Q: What are the two sequences?

A: The target is a DUF1476 domain-containing protein from Planctomycetota, possibly one domain of it: MSESGFERREEGFEAKFQAEGDQKFRLEMRRDKLFAQWVSGQLELSGEDAEDYAKTVIRADLQEPGDQDVIAKVQADLAAKGIEISAAELQEELDLCAEDAAAENG

The starting binder is a nanobody, numbered sequentially rather than by an antibody scheme: QVQLQESGGGLVQPGGSLRLSCAASGTTSGFDTMGWYRQAPGKERELVASIFGVNNEVYAESVEGRFTISRDNVKNTLYLQMNSLKPEDTAMYYCRDRRSKSWGQGTQVTVSS

Computed backbone of the complex, before any changes:
């Protein structure tokens, strides 16, 4: 997920309607939003604080391909609040969020 | 092993309301791992609502503002209050425990004039 992928989402309205690539990107964005919302609950965030946190998670995923950066960021954020959740447990939750995001498009 | 039983579905006119229940038995550790899904004929199963923690509920955009997920930890029951029902809400509704990946058998909701 590069800056060009993010740029494609921000371009014009017609581009959003046409590309199957936009569907994959949209599903990944939904997955990350669900995951960040779950993590926000663990961090006891709400309202704007939870929305701001979700943006940081999405930005982390956009910087490098793969899920390792998102998992590492979230694990560090939780640890900073004294909450220990393993990378394996976080990966399981992310996979469930991916499953849920895919199900919503049906 | 978690066992799930949905109930409360039925036939209703557009604009009506239904309340679905999901009775959970077995080793659930809470409802932050449970949600409601639905499947309309010819479509893939989709997430409707899920609880992610205290005061942390997620809804599909198509139902937000109309549906409310809730739980009763004493009865070990997950609920879905469905208001302002539309024909597009017609589907089989399923409760799921995300940790065990268990599904209930489903309860049919049909919204027609």
């Amino acid at each position: 997920m590069s800056e060009s992928g993010f740029e494609r989402r921000e371009e014009g309205f017609e581009a959003k309607f046409q590309a199957e690539g936009d569907q994959k990107f949209r599903l990944e964005m939904r997955r990350d939003k669900l995951f960040a919302q779950w993590v926000s609950g663990q961090l006891e965030l709400s309202g704007e604080d939870a929305e701001d946190y979700a943006k940081t998670v999405i930005r982390a995923d956009l910087q490098e391909p793969g899920d390792q950066d998102v998992i590492a960021k979230v694990q560090a954020d939780l640890a900073a609040k004294g909450i220990e959740i393993s990378a394996a447990e976080l990966q399981e939750e992310l996979d469930l969020c991916a499953e849920d995001a895919a199900a919503e498009n049906g | 092993q978690v066992q799930l039983q949905e109930s409360g579905g039925g036939l209703v006119q557009p604009g009506g309301s239904l309340r679905l229940s999901c009775a959970a038995s077995g080793t659930t550790s809470g409802f932050d791992t449970m949600g409601w899904y639905r499947q309309a004929p010819g479509k893939e199963r989709e997430l409707v609502a899920s609880i992610f923690g205290v005061n942390n509920e997620v809804y599909a955009e198509s139902v937000e503002g109309r549906f409310t997920i809730s739980r009763d930890n004493v009865k070990n029951t997950l609920y879905l209050q469905m208001n302002s029902l539309k024909p597009e809400d017609t589907a089989m509704y399923y409760c799921r425990d995300r940790r065990s990946k268990s599904w209930g058998q489903g309860t049919q909701v049909t919204v027609s004039s």

Q: Where does it sit?

A: On a mostly helical site, with target L34, Q37, W38, G41 and Q42 beside an acidic stretch from E92 to E104. All structures and outcomes here are computed predictions, not laboratory measurements.

In the binder's CDR2, F52 lies against target L34, Q37 and W38, V58 meets L34 and Q37, and N56 and E57 hydrogen-bond to Q37. In CDR3, R96 forms a salt bridge with target E99, and R98 with E93 and D100. Framework Y37 and L47 contact target D100. This design is the first parent sequence, and each mutant is compared with the best so far.

Q: Is F52W/N56Q/Y59H/K101Y predicted to be beneficial, detrimental or neutral?

A: Detrimental, with no reliable placement on the target. In CDR2, tryptophan may be too bulky for F52's place against target L34, Q37 and W38, and the longer glutamine may miss N56's hydrogen bonds to Q37. Y59 and K101 have little contact to lose.

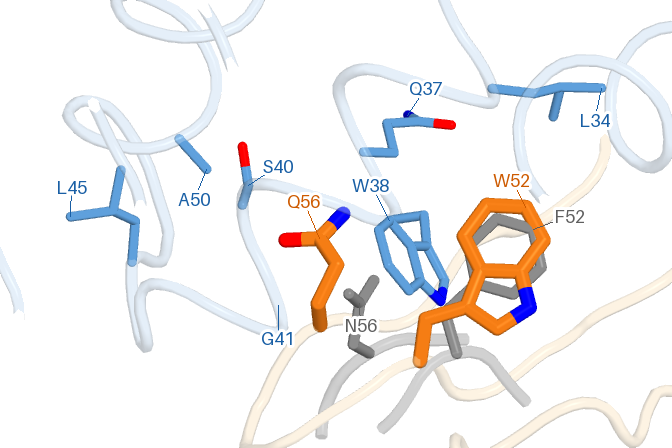
F52W and N56Q near target L34, Q37 and W38, with old side chains gray, new ones orange and target residues blue. In every panel, a dashed line is a polar contact in that particular model; the description keeps to bonds found in a majority of the models.

Q: Is T33D/F52Y likely to harm binding?

A: No, it is predicted to help, and it becomes the parent sequence. Y52 keeps a ring against target L34 and W38 while its hydroxyl reaches D100. In CDR1, D33 hydrogen-bonds to target W38 where threonine had no lasting contact, though it sits near the like-charged E93. Binder R99 gains a salt bridge to E93, while N56 loses a hydrogen bond to Q37. Either substitution could account for the gain.

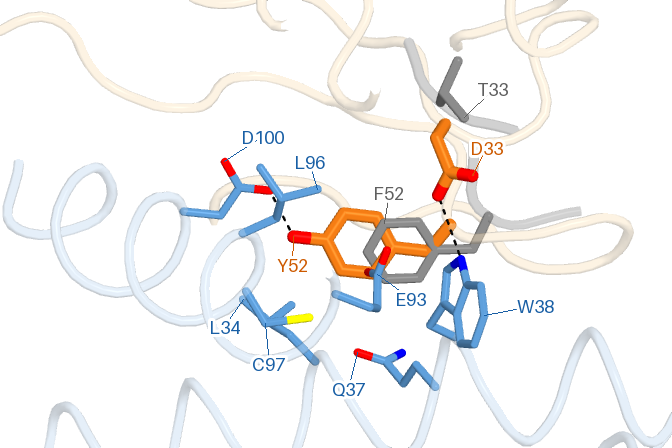
F52Y and T33D with target L34, W38, E93 and D100.

Q: Does G53V/V54P/R99K strengthen binding?

A: No, predicted binding weakens. P54 rests more fully on target G41 than valine did, but K99 loses arginine's salt bridge to E93. The binder shifts, and Y52 leaves target L34 and D100. Those losses plausibly outweigh the new packing.

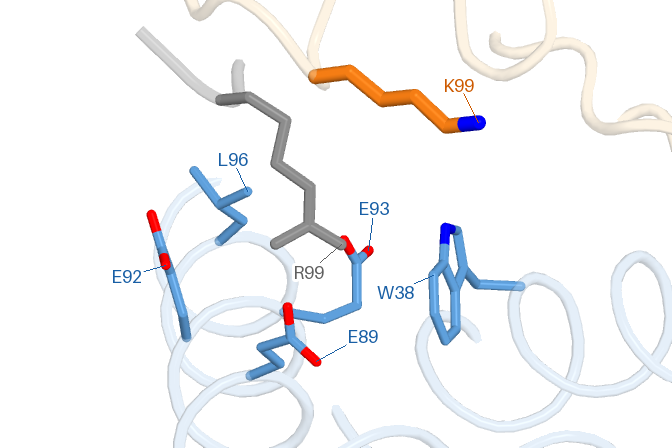
R99K near target W38, E92 and E93.

Q: Which label does the prediction give Y52R/G53E/R96Y/R98K?

A: Strongly detrimental, and the binder's position becomes uncertain. The mutant removes Y52's ring from target L34 and W38, and replaces the arginines paired with E93, E99 and D100. E53 also brings negative charge toward an acidic target. Any of these could contribute.

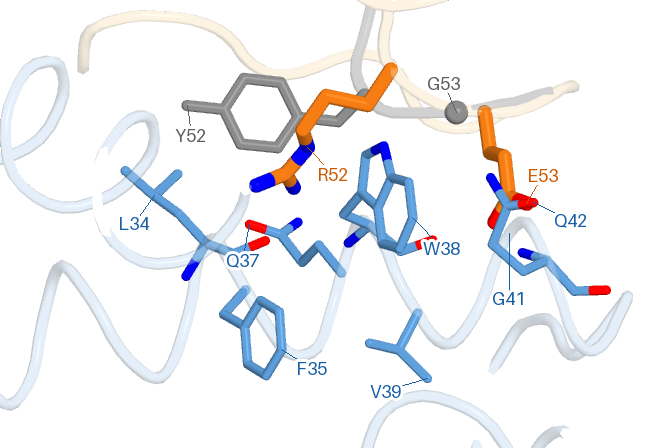
Y52R and G53E, laid onto the parent's pose, near target L34, W38 and G41.

Q: Would G53V/V54P/E57T be expected to hurt binding?

A: Yes, it is likely harmful. V53 and P54 only graze the target around G41, and position 57 has no stable contact before or after. Y52 again loses target L34 and D100, this time with R99 retained. The recurring G53V/V54P pair may displace CDR2.

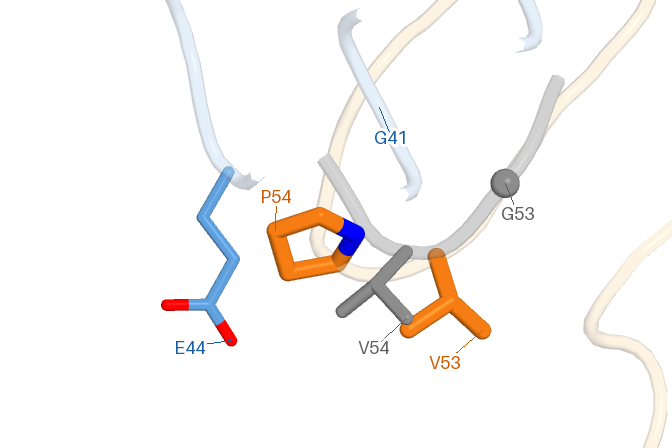
G53V and V54P near target G41 and E44, with the old binder laid onto the new pose.

Q: Does F31L/V54P/E57T/R96E make binding stronger?

A: Yes, in the prediction, and this is the new parent sequence. The substituted positions explain little: L31 stays out of contact, P54 and T57 merely brush the target, and E96 gives up the salt bridge to target E99. However, binder K101 now pairs with E99, and N55 hydrogen-bonds to the backbone of target G41. With V54P and E57T tolerated here, G53V looks the likelier cause of the preceding loss.

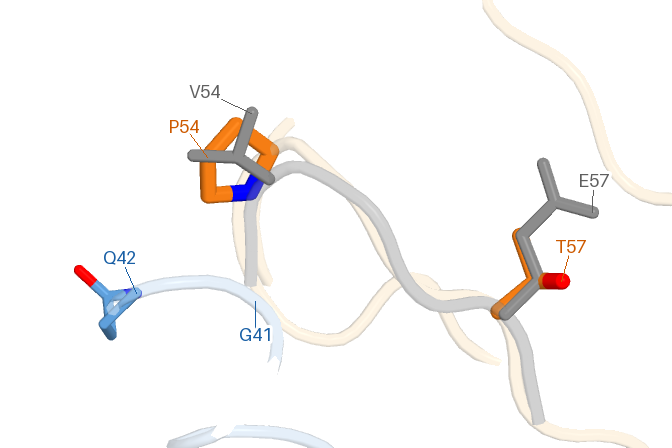
V54P and E57T with target G41 and Q42.

Q: How is N55S/R98I/R99M/K101P predicted to fare: beneficial, detrimental or neutral?

A: Strongly detrimental, with no dependable binding arrangement. R98, R99 and K101 supply CDR3's salt bridges to target E93, E99 and D100, and their replacements are all uncharged. That is a probable cause, although serine may also fall short of N55's hydrogen bond to target G41.

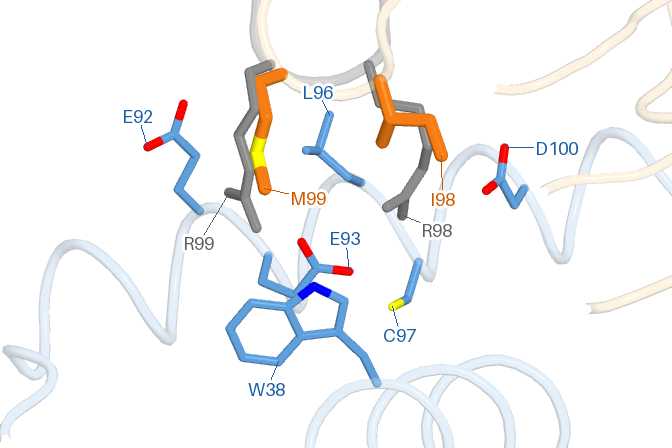
R99M and R98I, laid onto the parent's pose, near target E93, L96 and D100.

Q: Is Y52F/N55A/N56K/V58I likely to be harmful?

A: Yes, severely so in the prediction, which cannot place the binder with confidence. F52 lacks the hydroxyl that bonds to target D100, and N55 and N56, which bond to the target backbone at G41 and Q37, are both replaced. Losing these anchors together may unseat CDR2, and I58 adds bulk beside target L34.

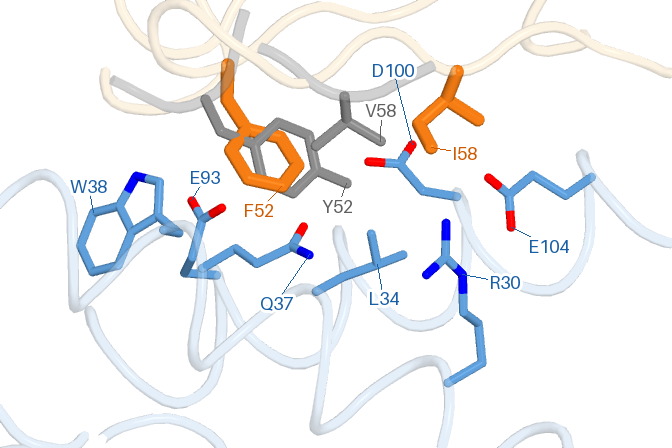
Y52F and V58I near target L34, W38 and D100.

Q: Does Y52T/K101W tighten binding?

A: No, predicted binding is much weaker, and no clear pose emerges. Threonine is probably too short to replace Y52 against target L34, W38 and C97 or to reach D100. Tryptophan cannot keep K101's salt bridge to target E99.

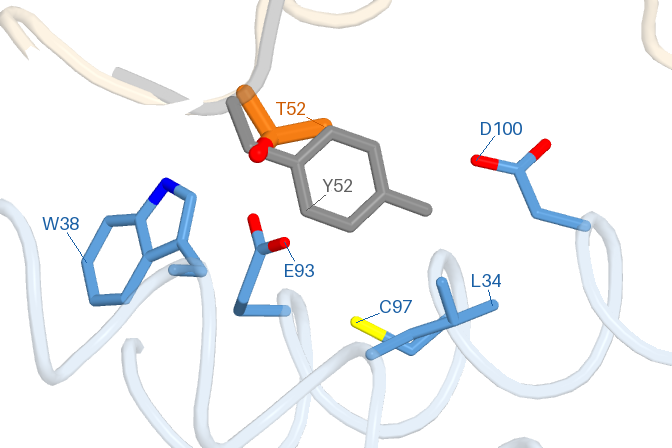
Y52T, laid onto the parent's pose, among target L34, W38, C97 and D100.

Q: What is the predicted label for D33N/N55Q/T57G/R99N?

A: Strongly detrimental. N33 removes a like-charge pairing and hydrogen-bonds to target E93, but gives up the bond to W38. Q55 loses target G41, N99 loses the salt bridge to E93, and Y52 slips off L34 and C97. Binder E96 also ends up near the like-charged target D100. Relieving one repulsion apparently cannot offset all this.

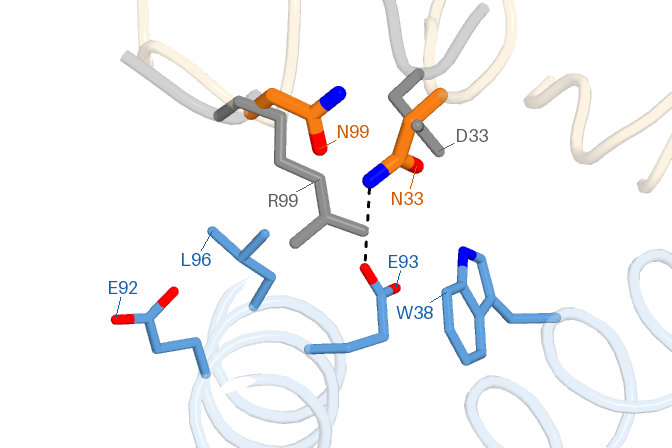
D33N and R99N with target W38 and E93.

Q: Is T28S/G30S/G53N/S100T likely to damage binding?

A: Yes, the predicted damage is large, and the pose becomes unreliable. The contacts do not explain it: binder T28, G30 and S100 have no consistent partners, and G53 only skims target W38 and Q42. Replacing the flexible glycines might alter the shapes of CDR1 and CDR2.

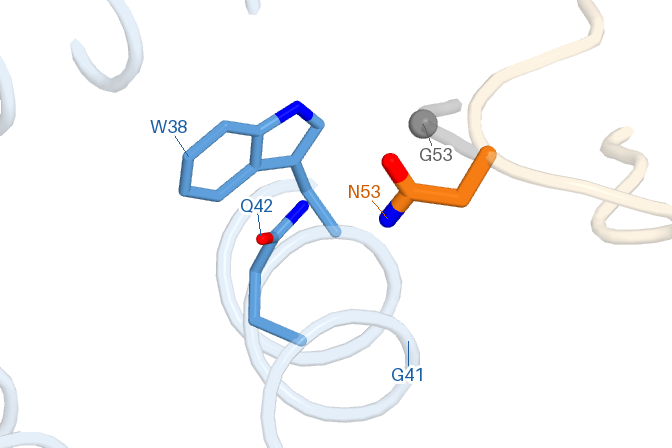
G53N, laid onto the parent's pose, near target W38, G41 and Q42.

Q: Does Y52K/G53Y/N56L strengthen binding?

A: Yes, predicted binding is much stronger, and this becomes the parent sequence. K52 keeps contact with target W38 and replaces tyrosine's hydrogen bond with salt bridges to E93 and D100. Lysine suits a spot where an aromatic residue adjoins acids, having a hydrocarbon stem and a charged tip.

Y53 covers target G41 and Q42, so glycine is not essential there. L56 trades a hydrogen bond for packing against target Q37 and W38. The binder shifts, with Y37 moving from target D100 to E99 and D33 losing its bond to W38. The credit belongs to the combination.

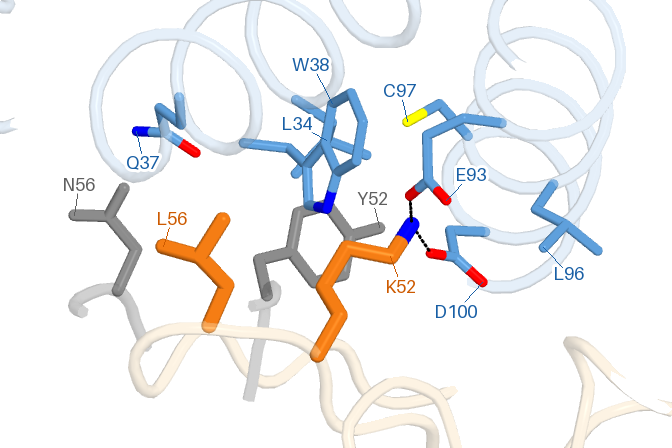
Y52K and N56L with target Q37, W38, E93 and D100.

Q: Beneficial, detrimental or neutral: what is predicted for S50A/Y53T/R98H?

A: Strongly detrimental, with no trustworthy pose. Alanine cannot make S50's hydrogen bond to target D100. Histidine, shorter and mostly uncharged, is a poor substitute for R98, which lies along target L96 and pairs with E99 and D100. Disrupting both contacts to D100 may be costly, and position 53 also loses its ring.

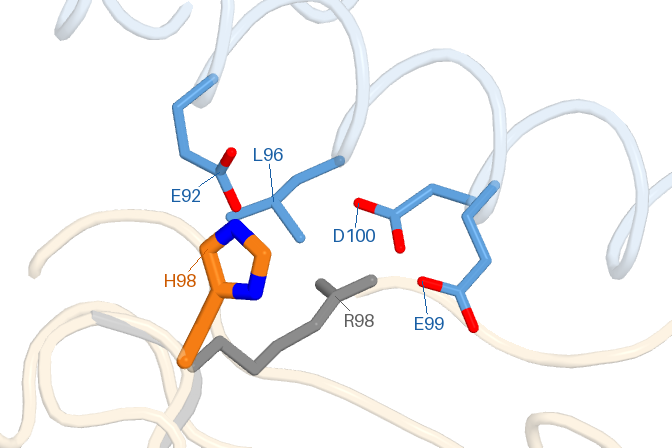
R98H, laid onto the parent's pose, near target L96, E99 and D100.

Q: Is Y53N/L56N expected to be harmful?

A: Yes, it is likely harmful. Y53's packing on target G41 and Q42 and L56's on Q37 and W38 give way to glancing contacts. This patch seems to prefer nonpolar surface to small amides at one or both positions.

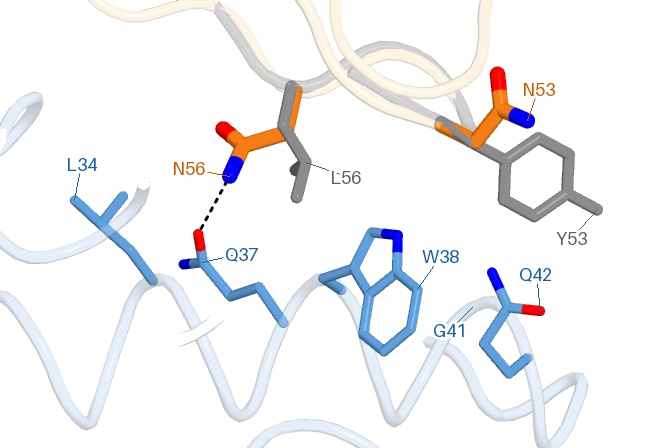
Y53N and L56N near target Q37, W38, G41 and Q42.

Q: Does K52F/Y53I/R98V improve binding?

A: No, predicted binding drops sharply and the placement is uncertain. Hydrophobic residues replace K52 and R98, removing their salt bridges to target E93, E99 and D100. This probably matters more than Y53I, though the effects are not separated.

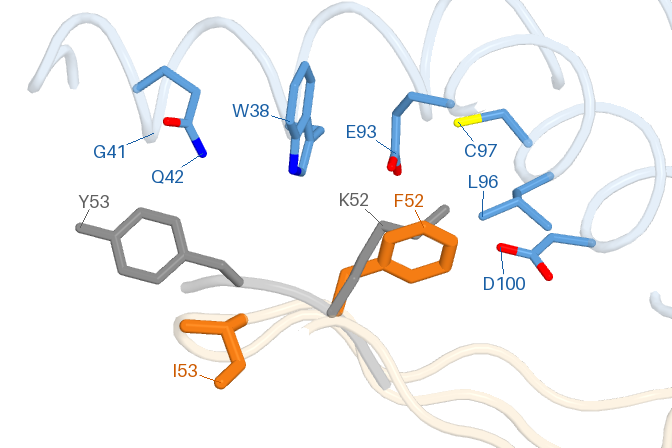
K52F and Y53I, laid onto the parent's pose, near target W38, Q42, E93 and D100.

Q: Which predicted label fits D33L/Y53R/V58I/R99P?

A: Strongly detrimental, with no convincing pose, even though D33's repulsion with target E93 is removed. I58 may crowd valine's place against target L34, D100 and E104, and R53 puts charge where a ring packed. R99 now makes only light contact, but proline could distort the backbone next to binder R98.

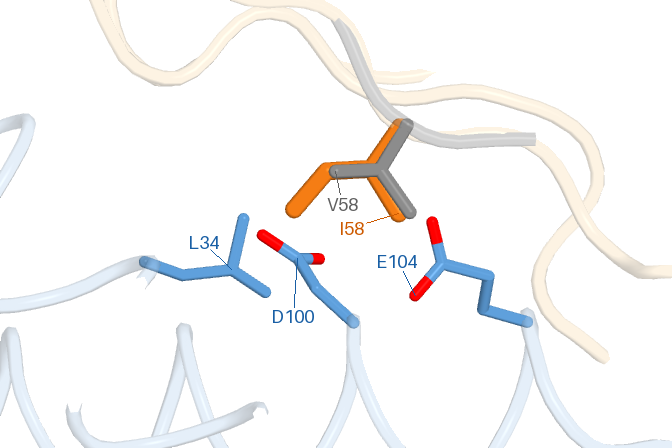
V58I, laid onto the parent's pose, near target L34, D100 and E104.

Q: Is S29V/Y53V likely to hurt binding?

A: No, it is likely neutral, and the parent sequence stays. Position 29 remains out of contact. V53 only brushes the target where tyrosine covered G41 and Q42, while R98 gains a hydrogen bond to the backbone of target L96. The ring thus seems dispensable in this pose, which suggests that L56N mattered in Y53N/L56N.

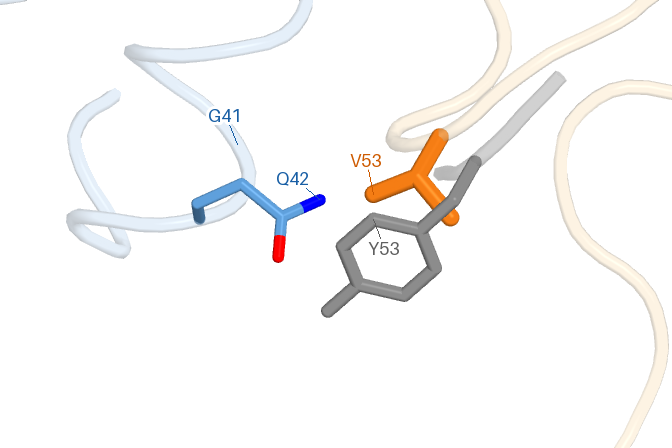
Y53V with target G41 and Q42.

Q: Which design is best overall?

A: The Y52K/G53Y/N56L mutant, with a confidently modelled interface and far better predicted binding than the start. Altogether it carries F31L/T33D/F52K/G53Y/V54P/N56L/E57T/R96E: QVQLQESGGGLVQPGGSLRLSCAASGTTSGLDDMGWYRQAPGKERELVASIKYPNLTVYAESVEGRFTISRDNVKNTLYLQMNSLKPEDTAMYYCEDRRSKSWGQGTQVTVSS

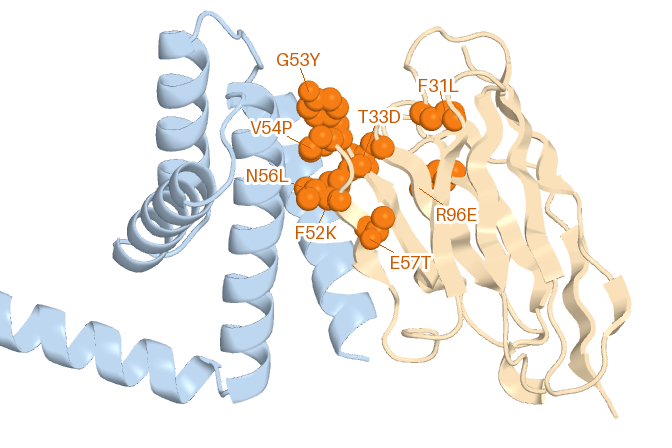
The final complex, with the target pale blue, the binder pale orange and side chains that differ from the start as orange spheres.

Q: What does this target want from a binder?

A: The predictions favor long, positive side chains facing its acidic stretch: K52 at target E93 and D100, R98 at E99 and D100, and K101 at E92. Hydroxyls on binder S50 and Y37 add hydrogen bonds to target D100 and E99.

They also favor nonpolar packing, with L56 on target Q37 and W38, V58 on L34, and framework L47 against E99, D100 and A103. Position 53 accepts tyrosine or valine in the final pose.

They disfavor stripping positive charge from 52 and 98, shortening 52 to threonine, and placing small amides at both 53 and 56. Even the conservative R98K and V58I appear only in poorly scoring mutants. Because every mutant combines substitutions, these position-by-position preferences remain inferences.